The binder covers a mostly helical surface of a SAV-6107-like HEPN domain-containing protein from Actinomycetota, running along a helix near the start of the target chain and reaching another near its end. The structures and binding effects described here are predictions, made by evaluating modelled interfaces rather than by experiment.

The target, possibly one domain of a larger protein: MTTGNAIETKVVVDAHRLLDQAIRIADDGDLVADRAERYRLYYLAALRTAGAALAVLESRRRAPRGQRNAWVRLGAQGSTAPESGVERFADFFAAHSVVRQRIETGLVHDVEQAAVARLRVGLTDFIATTESILADYEQGKASSESRTA

The starting binder: SEAREELREWAREQAKKMSLRELLAHYRNVYKILHRVRRELRAAGLDGLPDSQLIVAMIEDVIEVIEERMRELDR

The two are predicted to dock like this:
């Protein structure tokens, strides 16, 4: 049995379902007038997108034990596999997590339209990059890379 | 419904004829169709109608059939 380069169908299914959730949340957010709520929904969609990307990437390279922060995990994957293109998204969305936290605690009521727009554009790019990661995995491009474990 | 059962049966027959590579490409394609159809129905204001909900459900049925087949091949 070839275990190191095999396509795991559970990974494919899990990743597609998380991407579907992300796309639906983003589309729902596009219809919300309240900017703080739109911001929150876009960030939630980004977390689902990260889940999909990590499902693929961490199947190839196991995450450090105990690390739960999605952006830290994504950054680690991006550093060791820069062709994935995920490092810049880890940095981008980690910065936005502070703004989201302030919205949830009620410290921020009036989110700038430009900030919401930047988050949505970043989300669109991240979804597209994650779709490419999943497509490459499904086409067997991972077979040309060595697993470190 | 009878239409959904007929579609599932057809989808199973098609999936059995596919290699894993073909099945994965098909899976991606059906998800793209699902997202497009959902967006188009919503933009037209039709997403709440029973006929529209049936169309979406039928595409979701195809996705489930593909997932079943992929699990079979993984065993």
């Amino acid at each position: 049995m070839t275990t190191g380069n095999a396509i795991e169908t559970k990974v494919v299914v899990d990743a597609h379902r998380l991407l579907d959730q992300a796309i639906r949340i983003a589309d729902d957010g596009d219809l919300v007038a309240d900017r703080a709520e739109r911001y929150r929904l876009y960030y939630l969609a980004a977390l689902r997108t990260a889940g999909a990307a990590l499902a693929v990437l961490e199947s190839r390279r196991r995450a450090p034990r105990g690390q739960r922060n999605a952006w830290v995990r994504l950054g680690a994957q991006g550093s060791t596999a820069p062709e994935s293109g995920v490092e810049r998204f880890a940095d981008f969305f980690a910065a936005h997590s502070v703004v989201r936290q302030r919205i949830e605690t009620g410290l921020v009521h009036d989110v700038e339209q430009a900030a919401v727009a930047r988050l949505r554009v970043g989300l669109t790019d991240f979804i597209a990059t994650t779709e490419s990661i999943l497509a490459d995995y499904e086409q067997g491009k991972a077979s040309s890379e060595s697993r470190t474990a | 419904s009878e239409a959904r059962e007929e579609l599932r049966e057809w989808a199973r027959e098609q999936a059995k004829k596919m290699s894993l590579r073909e099945l994965l490409a098909h899976y991606r394609n059906v998800y793209k169709i699902l997202h497009r159809v959902r967006r188009e129905l919503r933009a037209a204001g039709l997403d709440g109608l029973p006929d529209s909900q049936l169309i979406v459900a039928m595409i979701e049925d195809v996705i489930e059939v593909i997932e079943e087949r992929m699990r079979e091949l993984d065993r």

The binder's second and third helices face the target's T9, V12, V13 and H16, then a largely charged stretch from R17 to D28, with L31 beyond it and E138 on the other helix. Each mutant is built on the running best and compared with it. Mutations always refer to the binder.

What happens with R28→A? This second-helix arginine lies against the target's H16 and forms a salt bridge with E138. Predicted affinity is about the same, and the starting design remains the running best. Alanine only grazes those residues, which suggests that the bridge contributes little overall.

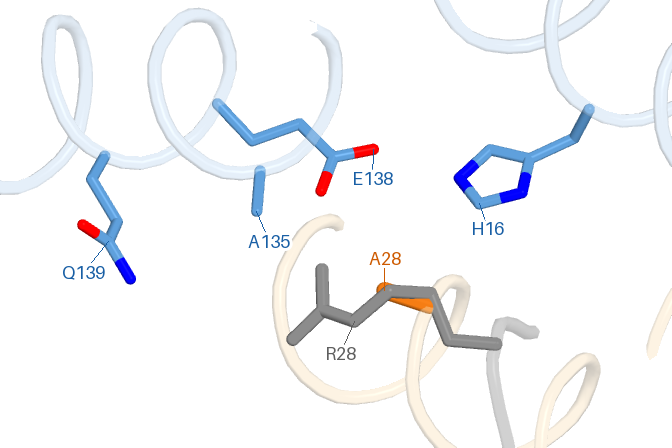
R28→A is shown near the target's H16 and E138, with the old side chain gray, the new one orange and target residues blue. Throughout, dashed lines are the polar contacts of just the one model drawn; the text follows the consensus of the predictions, so the two can differ.

How does M70→V fare, on the third helix where methionine rests against the target's T9? The predicted effect is strongly negative, so methionine stays. The model finds no reliable placement for this mutant. Valine is shorter and less suited to a helix, so it may lose reach or unsettle the local structure.

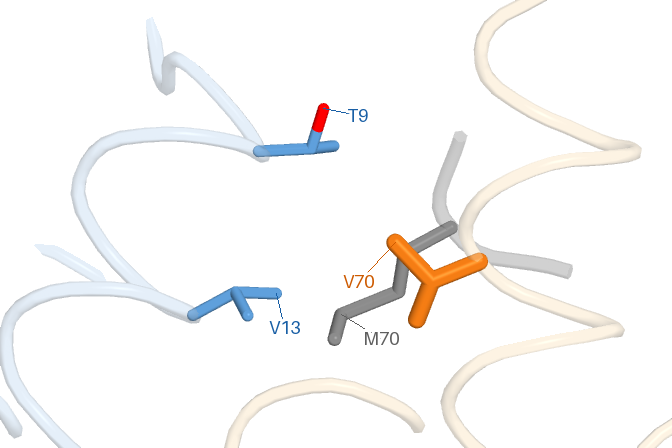
M70→V is shown with the target's T9 and V13.

What does Y27→F do? The tyrosine, on the second helix, sits against the target's V12, V13 and H16. The mutant is expected to be a weaker binder and is dropped. Its position on the target is uncertain, and the original contacts do not explain why removing just the hydroxyl should hurt here.

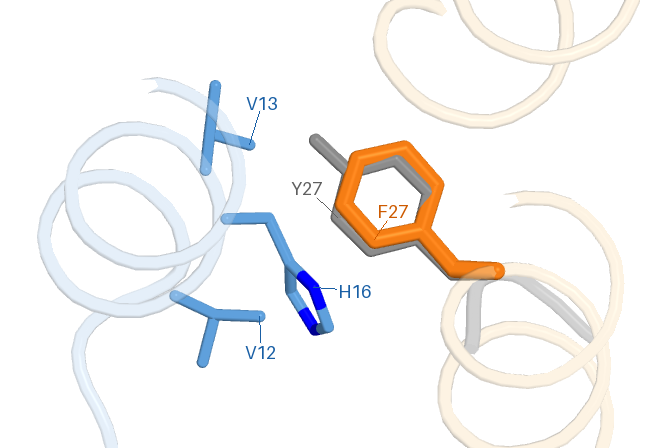
Y27→F is shown beside the target's V12, V13 and H16.

What follows from R38→E? This second-helix arginine bridges to the target's D20 while lying against the similarly charged R24. Predicted affinity is much lower, and arginine is retained. No dependable complex emerges. Glutamate might complement R24, but it would also face D20 with a like charge, and the D20 pairing probably matters more.

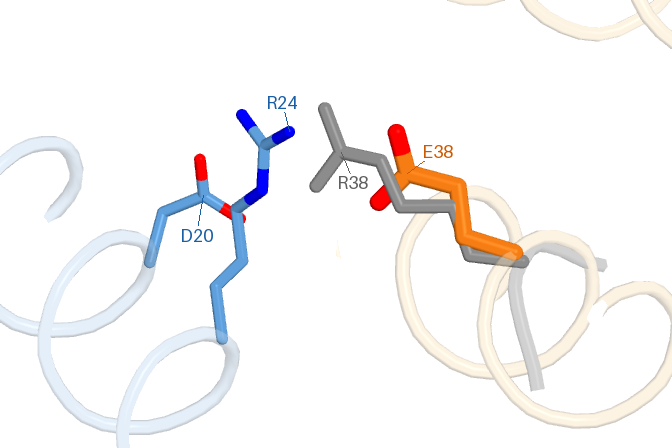
R38→E is overlaid on the earlier design's pose, with the target's D20 and R24.

How does the design respond to H35→Y? On the second helix, histidine hydrogen-bonds to the target's D20 and touches I23. By the model, the mutant is less likely to bind, so it is set aside. Its binding geometry is unresolved, but the larger, rigid ring may be unable to present its hydroxyl where D20 can use it.

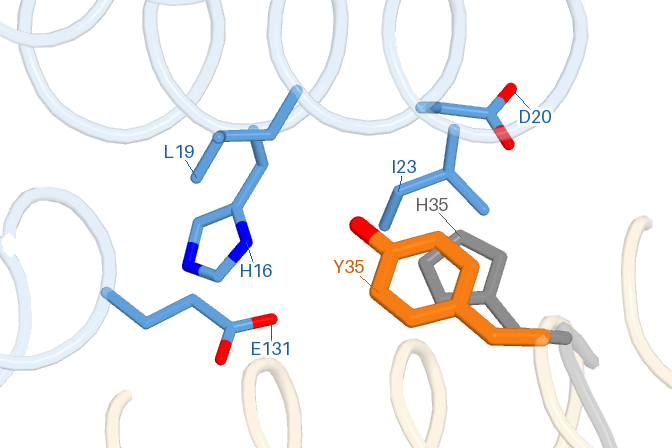
H35→Y is shown among target residues including D20 and I23.

What about R39→L, replacing a second-helix arginine that leans on the target's D27 and forms a salt bridge with it? Predicted affinity hardly moves, and the running best is unchanged. Leucine makes no lasting contact with the target, so this bridge appears dispensable, as exposed ion pairs often are.

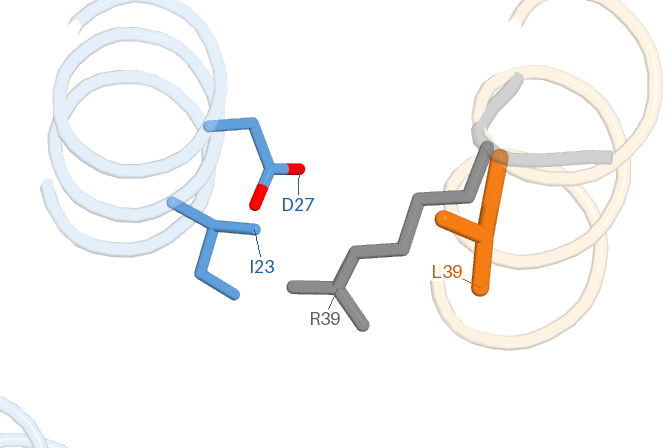
R39→L is shown with the target's I23 and D27.

Where does E67→N lead? This third-helix glutamate contacts the target's V13 and pairs with R17. The predicted effect is negative, and glutamate stays. The model cannot place the mutant with confidence. Shorter and uncharged, asparagine gives up the salt bridge and probably some reach toward V13.

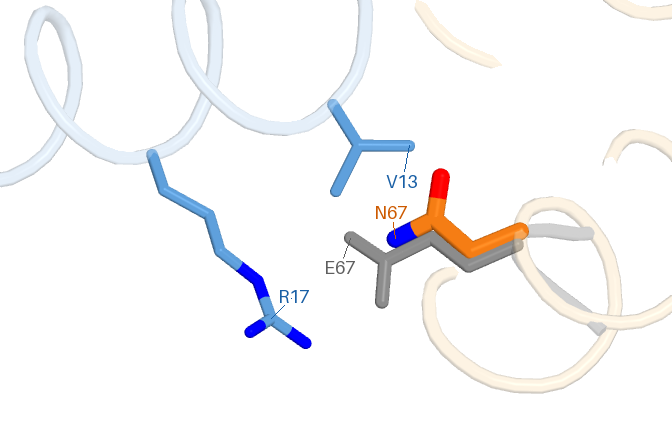
E67→N is overlaid on the earlier design's pose, beside the target's V13 and R17.

What does R28→M bring, in place of the arginine contacting the target's H16 and E138? Predicted affinity is lower, so the mutation is discarded. No trustworthy pose is available to show why. Since alanine is tolerated here, losing the salt bridge is not a sufficient explanation.

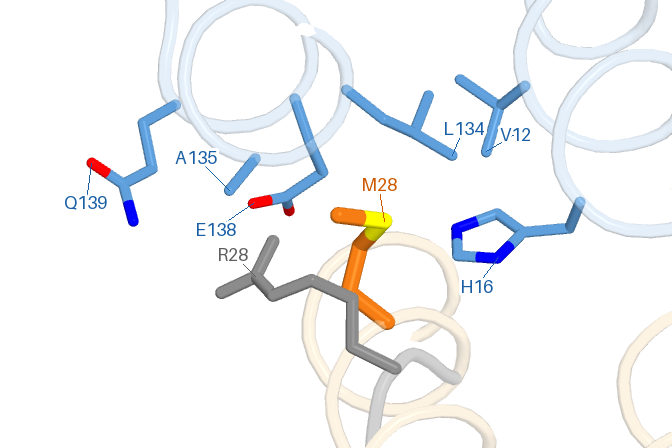
R28→M is shown among target residues including H16 and E138.

How does Y31→F play out, where a second-helix tyrosine lies against the target's H16 and D20? The mutant is expected to be a stronger binder and becomes the running best. Phenylalanine keeps the same partners. The ring evidently suffices for this packing, and dropping the hydroxyl may spare the cost of stripping water from a polar group.

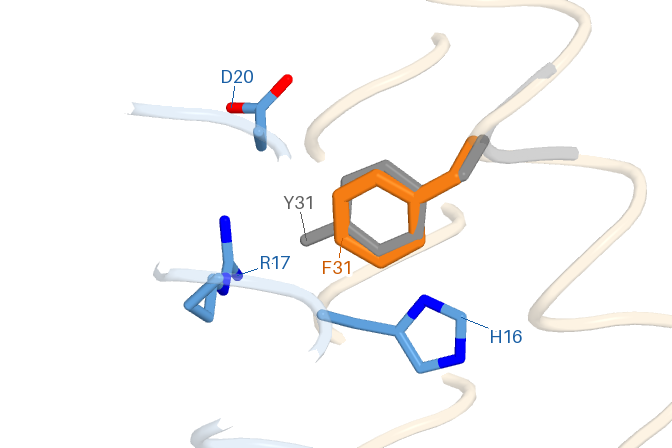
Y31→F is shown with the target's H16, R17 and D20.

What comes of L24→V? In the running best, this second-helix leucine touches the target's V12. The predicted effect is positive, and valine is carried forward alongside F31. It now rests against the target's E138. A smaller hydrophobic side chain may let the helix settle more comfortably, though the contacts alone do not establish that.

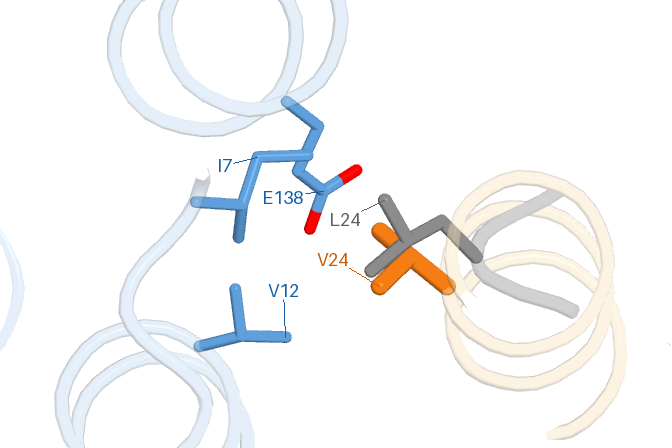
L24→V is shown near the target's I7, V12 and E138.

What is the effect of I63→Q, at a third-helix isoleucine that only brushes the target's R17? Predicted affinity falls sharply, so isoleucine remains. Glutamine has no persistent target partner, and the interface shifts. Binder R28 gains packing against E138 and binder F31 against L19 and I23, while binder R39 loses its packing against D27 and M70 against T9. Isoleucine may help hold the binder's helices in register.

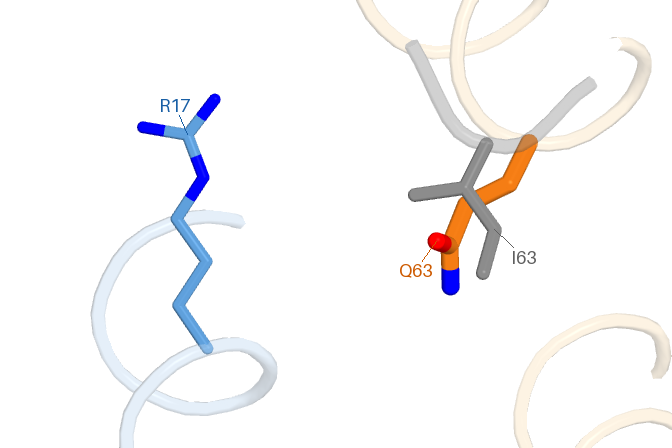
I63→Q is shown with the target's R17.

How does R38→N turn out, replacing the arginine that pairs with the target's D20 next to R24? The model makes this mutant far less likely to bind, and it is dropped. It has no well-defined position on the target. Neutral asparagine and acidic glutamate both fare badly, which points to a need for arginine's positive charge, its length, or both.

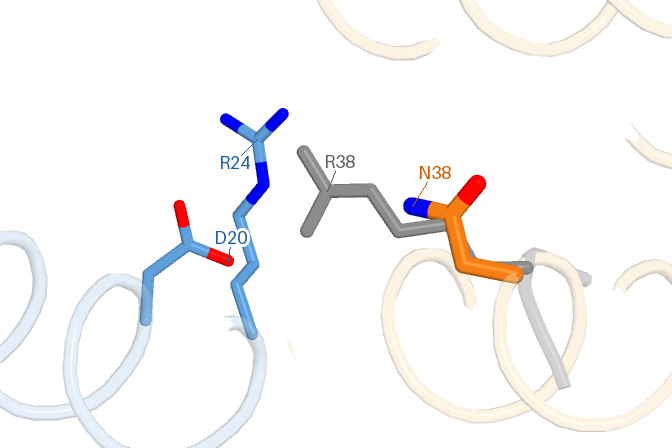
R38→N is overlaid on the earlier design's pose, with the target's D20 and R24.

What does Y27→F do with V24 and F31 in place? The tyrosine still lies against the target's V12, V13 and H16. Predicted affinity is now much higher, and F27 joins the running best. Phenylalanine keeps those partners, and a nonpolar ring plausibly suits the valines. Yet the same mutation has a negative predicted effect in the starting design. Its value appears to depend on the neighbouring mutations, for reasons the contacts do not reveal.

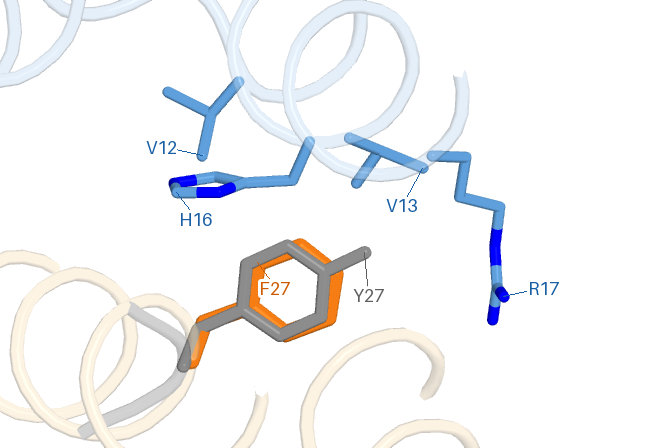
Y27→F is shown with the target's V12, V13, H16 and R17.

What happens with H35→R, where histidine hydrogen-bonds to the target's D20 and nestles against D20 and I23? The predicted effect is roughly neutral, so histidine stays. Arginine forms a salt bridge with D20 and still touches I23. Its flexibility may let it keep a polar link that tyrosine, tested in the starting design, perhaps cannot.

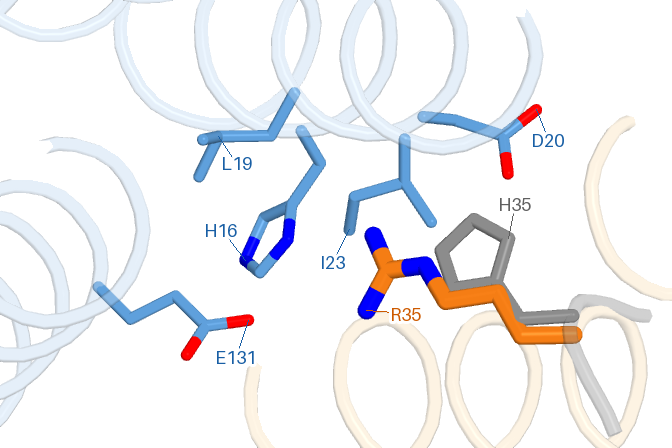
H35→R is shown among target residues including D20 and I23.

How does D74→Q fare, near the end of the third helix where aspartate touches the target's T9? Predicted affinity is essentially unchanged, and the mutation is not adopted. Glutamine contacts the target's E8 and T9, hydrogen-bonding to both the side chain and backbone of T9. Binder R28 also reaches A135, and M70 gains a backbone hydrogen bond to T9. New bonds at this edge may merely replace bonds to water.

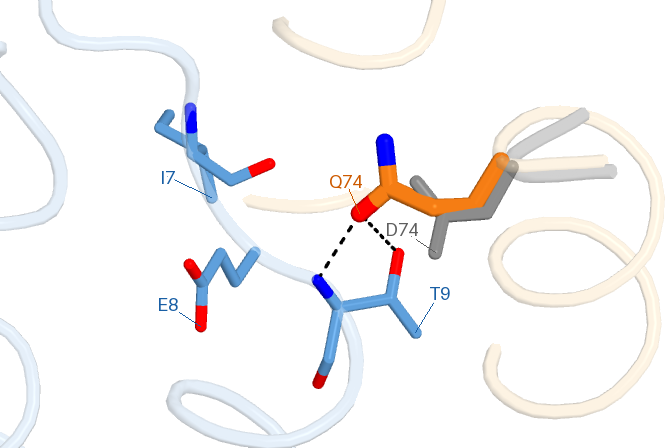
D74→Q is shown beside the target's I7, E8 and T9.

What follows from L49→D, at a loop leucine with no sustained target contact? The mutant is expected to be a much weaker binder, so leucine is kept. Aspartate does not engage the target either, leaving the result unexplained by contacts. Leucine may anchor the loop against the binder's core, a job that a charged side chain would do poorly.

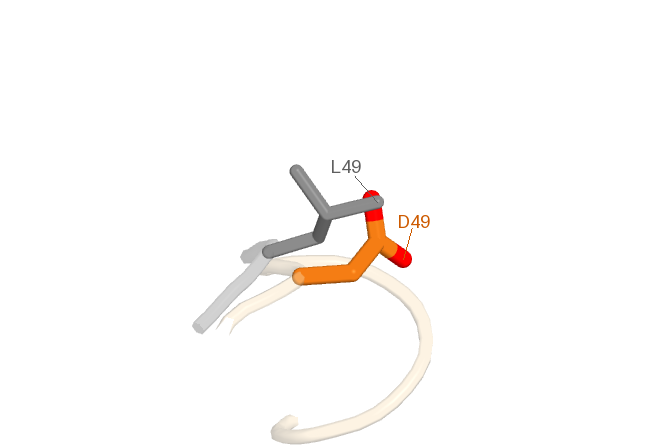
L49→D is shown with no target residue near enough to draw.

What does E64→D change, at a third-helix glutamate that just skims the target's R17? Predicted affinity stays about level, and the running best stands. Aspartate forms a salt bridge with R17, perhaps adding little because binder E67 already pairs with that arginine.

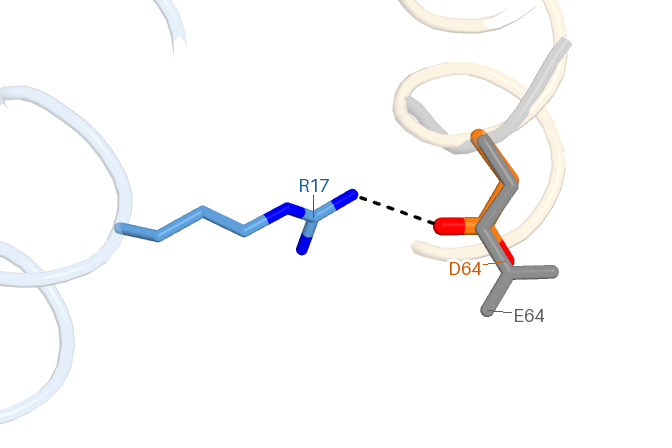
E64→D is shown with the target's R17.

The best design overall carries L24→V/Y27→F/Y31→F. It is expected to be a much stronger binder than the starting design, and its interface is modelled with confidence.

Its sequence: SEAREELREWAREQAKKMSLRELVAHFRNVFKILHRVRRELRAAGLDGLPDSQLIVAMIEDVIEVIEERMRELDR

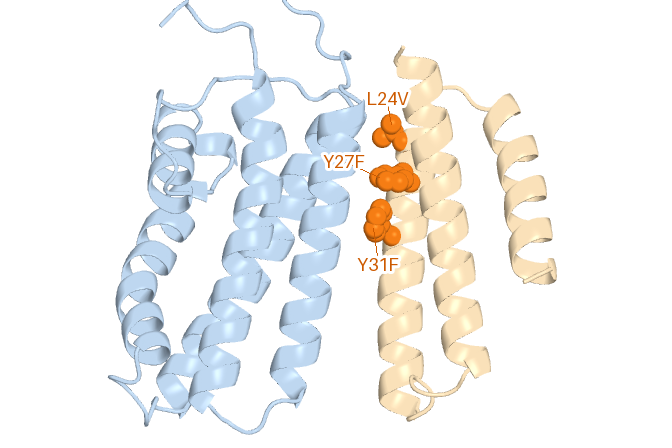
The final complex is shown with the target pale blue, the binder pale orange and the side chains that differ from the start as orange spheres.

Against this target, the predictions favor a nonpolar patch on the binder's second helix: compact V24 against the target's V12 and E138, F27 over V12, V13 and H16, and F31 against H16, R17 and D20. Phenylalanine at 27 is favored only in the design that already has V24 and F31.

Beside that patch, they favor long, positively charged R38 and a donor such as histidine or arginine at 35, both facing the target's D20, along with acidic E67 facing R17. Binder R42 also links to the target's D27, D28 and L31, but its importance is untested. Salt bridges from binder positions 28 and 39 appear optional, and extra polar contacts from 64 and 74 bring no predicted gain.

The predictions argue against glutamate or asparagine at 38, tyrosine at 35, asparagine at 67, methionine at 28 and valine in place of M70. They also favor keeping I63 and L49 hydrophobic, since polar replacements carry large predicted costs even though these residues have little or no contact with the target.